The target is a phage gp6-like head-tail connector protein from Bacillales. Its site is a mostly helical surface, bordered by loops, that mixes nonpolar side chains with asparagines and charged residues.

Target sequence: MALSANALTSVTAVKEYLKIDATDTSQDSLFEALINASSNVIENYCNRSFIESTYTDEEYDGKETSNLILKNFPVYSVTSIKIDDVLVDSTEYKVRKDSGIVVRLNSVWPAGIMNIKVTYTAGYTAIPADVELACKHLVMFFYKMDVADFGRTFGEGIVLRPEAIPPQIRIILGPYRRVLV

Starting design, a 70-residue helical minibinder: SLFEEFLEFVEHANGPRGERVMGTVKDLFQLLKETEDEKIRKIIEKAIRVIMQSYLEQVAEEEEEEEHHH

Co-folded model of the target and the binder:
Amino acid sequence: MALSANALTSVTAVKEYLKIDATDTSQDSLFEALINASSNVIENYCNRSFIESTYTDEEYDGKETSNLILKNFPVYSVTSIKIDDVLVDSTEYKVRKDSGIVVRLNSVWPAGIMNIKVTYTAGYTAIPADVELACKHLVMFFYKMDVADFGRTFGEGIVLRPEAIPPQIRIILGPYRRVLV
Amino acid sequence: SLFEEFLEFVEHANGPRGERVMGTVKDLFQLLKETEDEKIRKIIEKAIRVIMQSYLEQVAEEEEEEEHHH
């Protein structure tokens, strides 16, 4: 198994985190698998992709509001927006890059089903250190935890089921969650 | 069973994120088939369950938001 394109850390970084000798490659395939799983868990929880990418004609339902919330952030640039395949002049909207919210100026994004297409570049060129830490910690959670030891009271009386994401990871990831879906 | 949980997940795994998650889950099942160490098999099984559950929770959250917009 190889690391997926959306991987949020590396086998080297995970082994350092787990204090496993870099020359011990006996479990590298397992770590690749756990990194891929943990990266997807984090992206599922946050409901967004982290690695910077270009999204071409990504479709949105207009809701007769001024705010269009893009699926990925932070936004580097918006190349084009089309309503019913008709290009919208870039002077008619403004991008709140940090949140990925595109504001229609003096108007709204008209109601429709998949009627708005956005081409844009968004995400991180370097994964934030706290997100990478969350990924490494989640790999450690899978690698070291016995299912029976997990899911009791955790911290401030929170009861975690064996399939749940640990609360420390959820706290770290909070600021990275997409606000409105 | 894990396979029954997988079948439920398949019913909901749609779109680009669903396809990426499905690919990782299938890779983990393949690794599980190649693994004889029981402790490592349990680790892989846990990972499969957590990734599927996190996806289904995201889908359910999206459905709730759509209902509130109507």

None of these binders has been made or assayed; all structures and outcomes are computed.

The binder meets the target through its second and third helices. Each variant is compared with the parent sequence, the best design up to that point, and substitutions always refer to the binder.

R20H/I43L changes both contacting helices. Arg20 forms a salt bridge with target Glu43 and lies against Asn6, while Ile43 rests on target Leu34, Phe142 and Tyr143. The variant comes out far behind in the prediction, with no reliable placement on the target. Histidine, shorter and mostly neutral, probably cannot keep the salt bridge, though the leucine may also contribute.

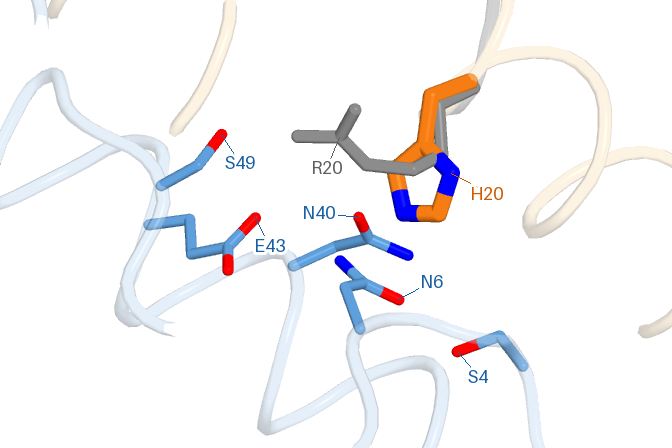
R20H laid onto the parent's pose, with the old side chain gray, the new one orange and target residues, including Asn6 and Glu43, blue. Throughout, dashed lines are the polar contacts of just the one model drawn; a bond that most other predictions lack is treated as absent in the text.

T24I replaces a threonine that touches target Asn36 and hydrogen-bonds to Asn40. The prediction puts it far behind. Isoleucine reaches both asparagines but makes no hydrogen bond, and binder Ile43 and Val50 lose some nonpolar packing. The hydroxyl likely matters because it satisfies a polar group within the interface.

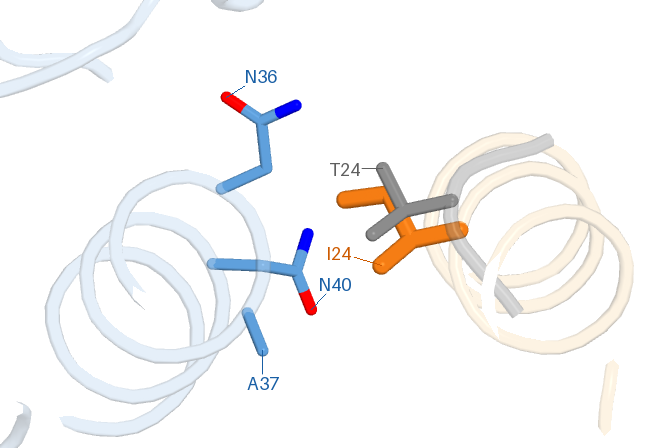
T24I beside target Asn36, Ala37 and Asn40.

In L28F/R49Q/E62Q, Leu28 starts against target Ala33, Arg49 grazes Glu163, and Glu62 hydrogen-bonds to Asn47. This variant also lands far behind. Phe28 spreads over target Ala33, Leu34 and Ala37, but the glutamines make only glancing contacts and binder Arg20 loses its salt bridge. The larger ring may shift the helix, although its effect is not isolated.

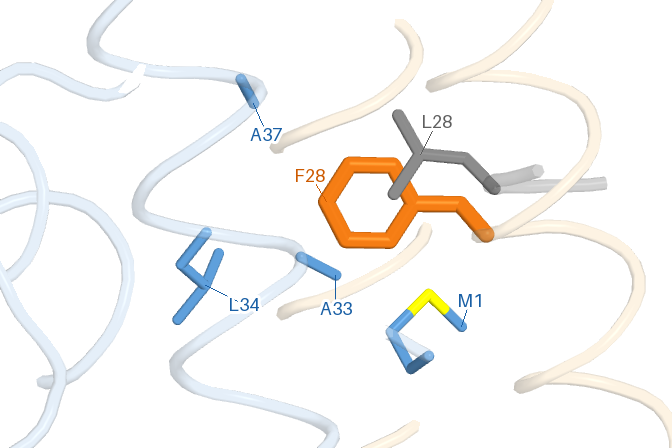
L28F with target Ala33, Leu34 and Ala37.

Q58Y/E61R alters Gln58, which lies on target Asn47, and Glu61, which pairs with target Arg177. It comes out ahead in the prediction and becomes the parent sequence. Tyr58 covers target Asn44 and Asn47, while Arg61 hydrogen-bonds to Asn47 and the backbone of Asn44. Together these contacts apparently outweigh the lost salt bridge, the like charge near Arg177 and the loss of binder Glu62's hydrogen bond.

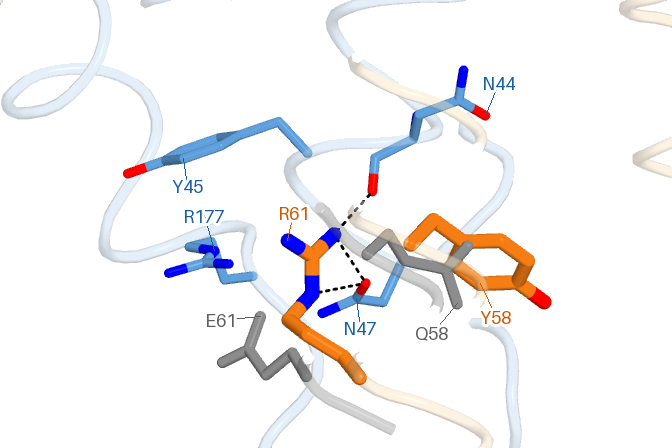
Q58Y/E61R near target Asn44, Asn47 and Arg177.

A47H/Q53S changes an alanine sitting against target Phe142 and a glutamine against Glu163. The variant falls far behind, and its binding position becomes uncertain. A histidine ring may not fit where a methyl group did, but shortening residue 53 could also be costly.

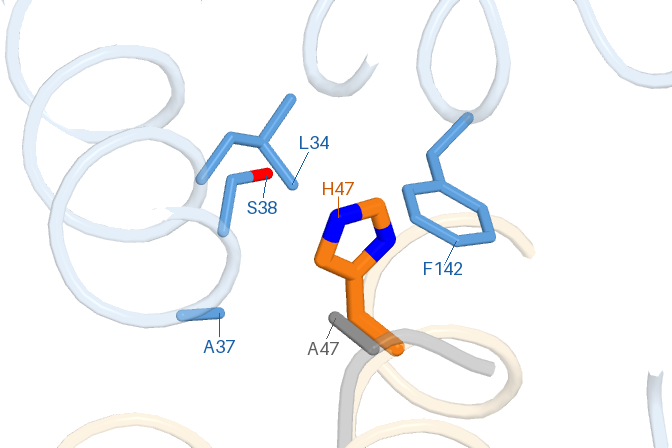
A47H among target Leu34, Ala37, Ser38 and Phe142.

Of the residues changed in E11K/K42R/E64A, only Lys42 has a steady contact, with target Val147. The prediction places this variant ahead, and all three substitutions are carried forward. Arg42 only brushes target Met145 and Val147, Lys11 and Ala64 stay clear of the target, and binder Lys46 picks up Phe141. These small shifts do not explain the gain.

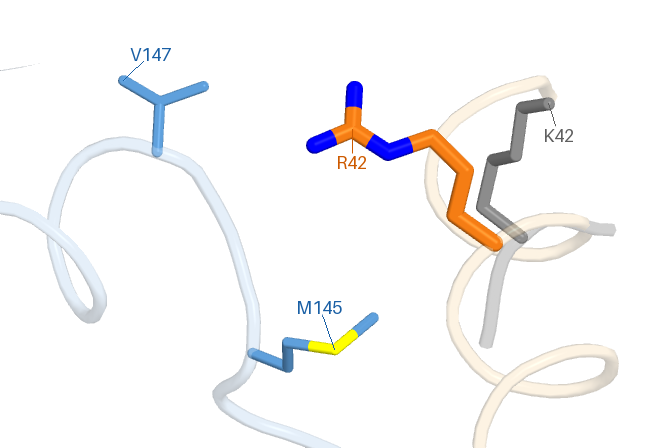
K42R next to target Met145 and Val147.

R17L/K46E/S54A touches three interface residues. Arg17 hydrogen-bonds to target Asn44 and the backbone of Glu43 and Arg48; Lys46 lies across target Phe141, Phe142 and Met145; Ser54 contacts Val41 and hydrogen-bonds to Asn44. The result is far behind, without a dependable docked structure. Leucine and alanine side chains cannot supply those hydrogen bonds, and glutamate brings negative charge to a nonpolar patch, so any of the three could be responsible.

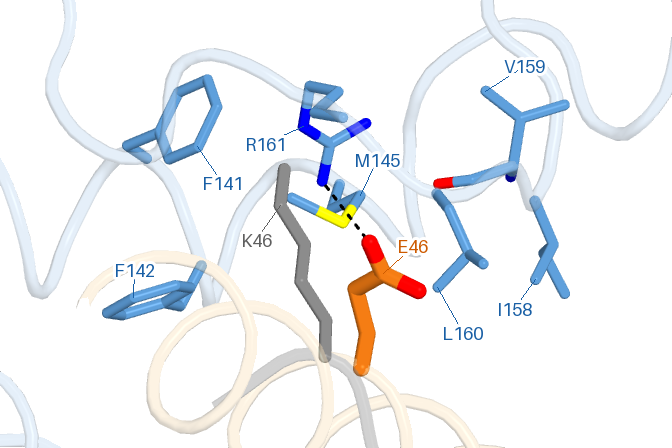
K46E near target Phe141, Phe142 and Met145.

K39W/I44W/Y55H replaces Lys39 and Ile44, which lightly touch target Met145 and Leu30 respectively, and Tyr55, which rests on target Asn44. It finishes far behind, and no convincing complex emerges. The tryptophans may crowd the interface or disturb the binder's fold, though the histidine cannot be excluded.

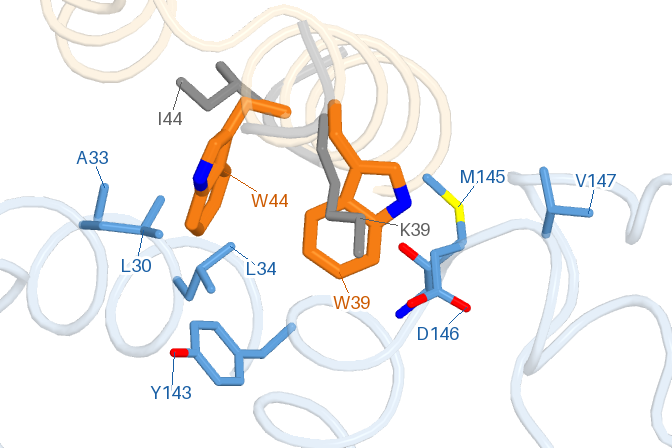
K39W/I44W laid onto the parent's pose near target Leu30, Leu34 and Met145.

K46I alone changes the lysine lying over target Phe141, Phe142 and Met145. It comes out about level in the prediction, so the parent sequence stays. Isoleucine keeps Phe142 and Met145 and trades Phe141 for Phe150. This suggests that lysine serves here mainly through its hydrocarbon stem.

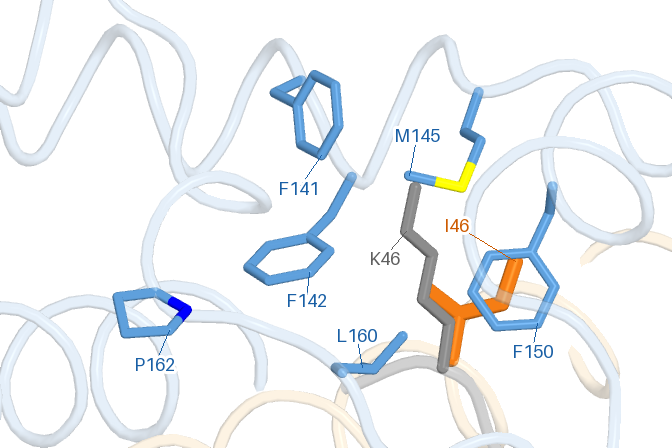
K46I with target Phe141, Phe142, Met145 and Phe150.

I51L swaps an isoleucine contacting target Asn40 and Val41 for its isomer. The variant moves ahead and is the new parent sequence. Leucine keeps both contacts and adds target Ala37, although binder Glu65 loses a salt bridge to Arg178. Branching one carbon farther from the backbone probably fits this surface better, and leucine also favors a helix.

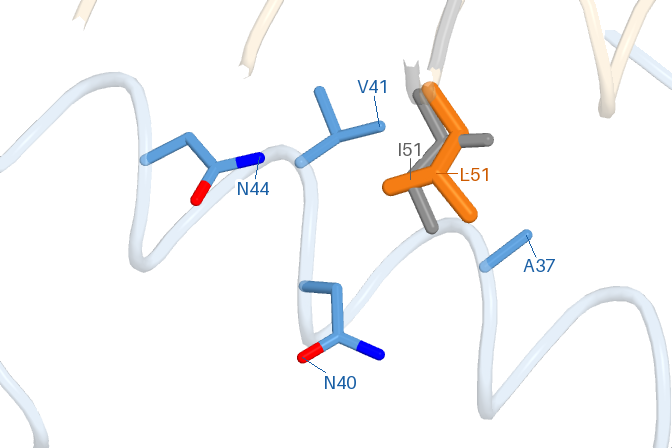
I51L against target Ala37, Asn40 and Val41.

I43T/K46L changes Ile43, on target Leu34, Phe142 and Tyr143, along with Lys46 on the neighboring Phe141, Phe142 and Met145. The prediction is essentially unchanged, and neither substitution is kept. Thr43 gives up Tyr143 but hydrogen-bonds to the backbone of Phe142, perhaps compensating, while Leu46 retains Phe142 and Met145.

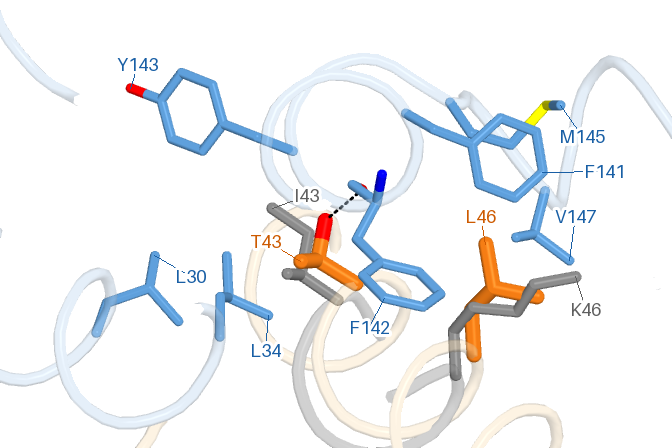
I43T/K46L near target Leu34, Phe142, Tyr143 and Met145.

In R42Y/Y55F, Arg42 begins without a steady contact and Tyr55 lies on target Asn44. The variant roughly ties with the parent sequence, which is retained. Tyr42 reaches target Met145, Asp149, Phe150, Thr153 and Phe154, and Phe55 still covers Asn44. Binder Arg20 loses its contacts with target Asn6 and Ser49, which may offset the wider footprint.

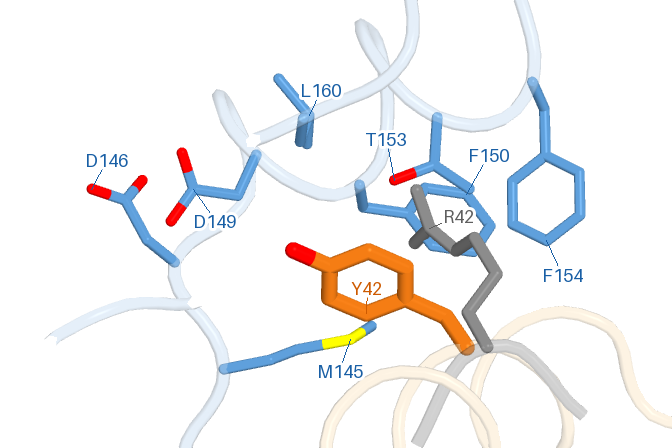
R42Y beside target Met145, Asp149, Phe150, Thr153 and Phe154.

K46R/E62Q/H70Y combines another change to Lys46 on its nonpolar patch with changes to Glu62 and His70, which skim target Arg178 and Val181 respectively. It ends up neither ahead nor behind and is set aside. Arg46 packs against target Phe142 and Val147, Gln62 remains marginal, and Tyr70 has no lasting contact. Arginine's stem seems able to stand in for lysine's.

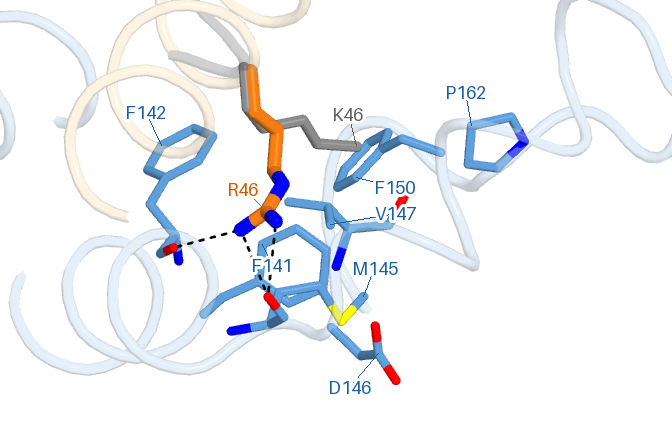
K46R with target Phe142, Met145 and Val147.

L51I/H69D reverts the leucine on target Ala37, Asn40 and Val41 and replaces a histidine touching target Lys63. It comes out behind in the prediction. Ile51 loses Ala37, while Asp69 and binder Glu65 form salt bridges with Lys63. Given the earlier result for I51L alone, the reversion is the likely cost, and the ion pairs near the binder's tail do not repay it.

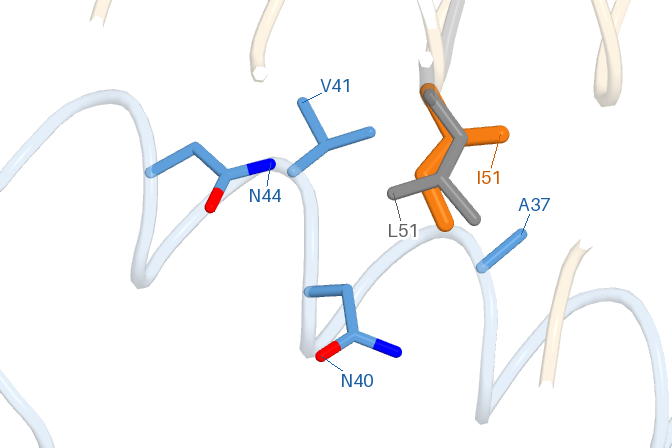
L51I near target Ala37, Asn40 and Val41.

L31I/Y55R changes Leu31, against target Leu30, and Tyr55, against target Asn44. The prediction leaves it far behind. Ile31 loses Leu30, Arg55 scarcely reaches Asn44, and binder Arg17 and Arg20 lose hydrogen bonds. Either substitution might loosen the fit enough to disturb those arginines.

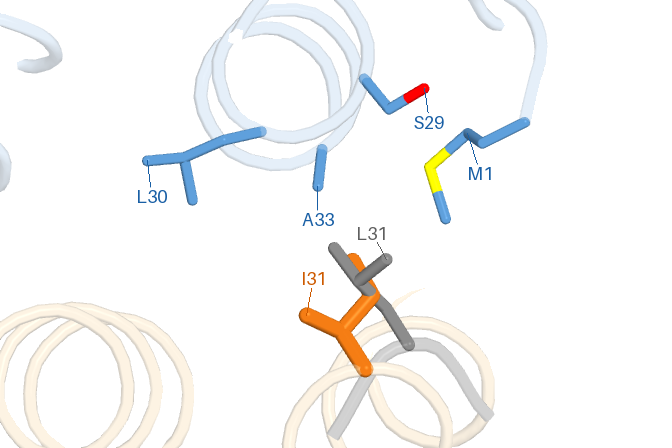
L31I near target Met1, Leu30 and Ala33.

The best design carries E11K/K42R/I51L/Q58Y/E61R/E64A. It comes out far ahead of the starting design in the prediction, with a confidently modelled interface.

Final sequence: SLFEEFLEFVKHANGPRGERVMGTVKDLFQLLKETEDEKIRRIIEKAIRVLMQSYLEYVAREEAEEEHHH

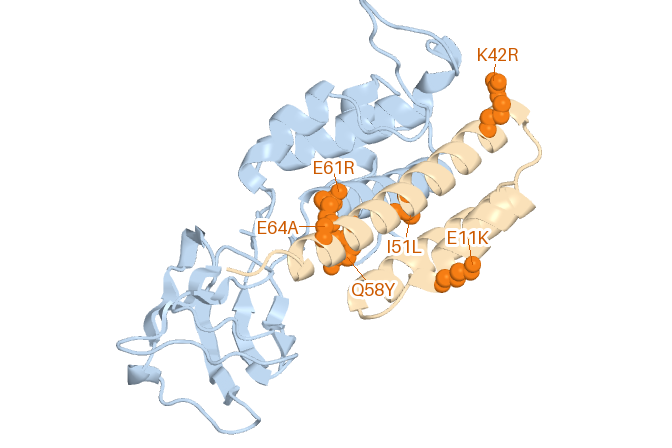
The final complex, with the target pale blue, the binder pale orange and side chains that differ from the start shown as orange spheres.

The predictions favor a binder that pairs close nonpolar packing with hydrogen bonds to the target's Asn40, Glu43, Asn44 and Asn47. The best evidence, from single substitutions, supports threonine over isoleucine at binder position 24, facing Asn40, and leucine over isoleucine at 51, over Ala37 and Val41. Tyr58 and Arg61 are favored as a pair. Binder Arg17, Arg20 and Ser54 supply further polar contacts and seem worth keeping, although they were changed only in combinations.

On the nonpolar side, binder Leu28, Leu31, Ile43, Ala47 and Val50 cover target Leu30, Ala33, Leu34, Val41 and Phe142. Position 46 appears to need a hydrocarbon stretch, charged at its tip or not: lysine, isoleucine, leucine and arginine all occur in designs that fare similarly. Position 55 seems to suit a tyrosine or phenylalanine ring against Asn44.

The predictions discourage removing the central hydrogen bonds and, less certainly, placing bulky rings at binder positions 28, 39, 44 or 47, or glutamate at 46. Extra contacts at the rim, whether packing from position 42 or salt bridges from the tail, bring no net predicted gain in the combinations tried.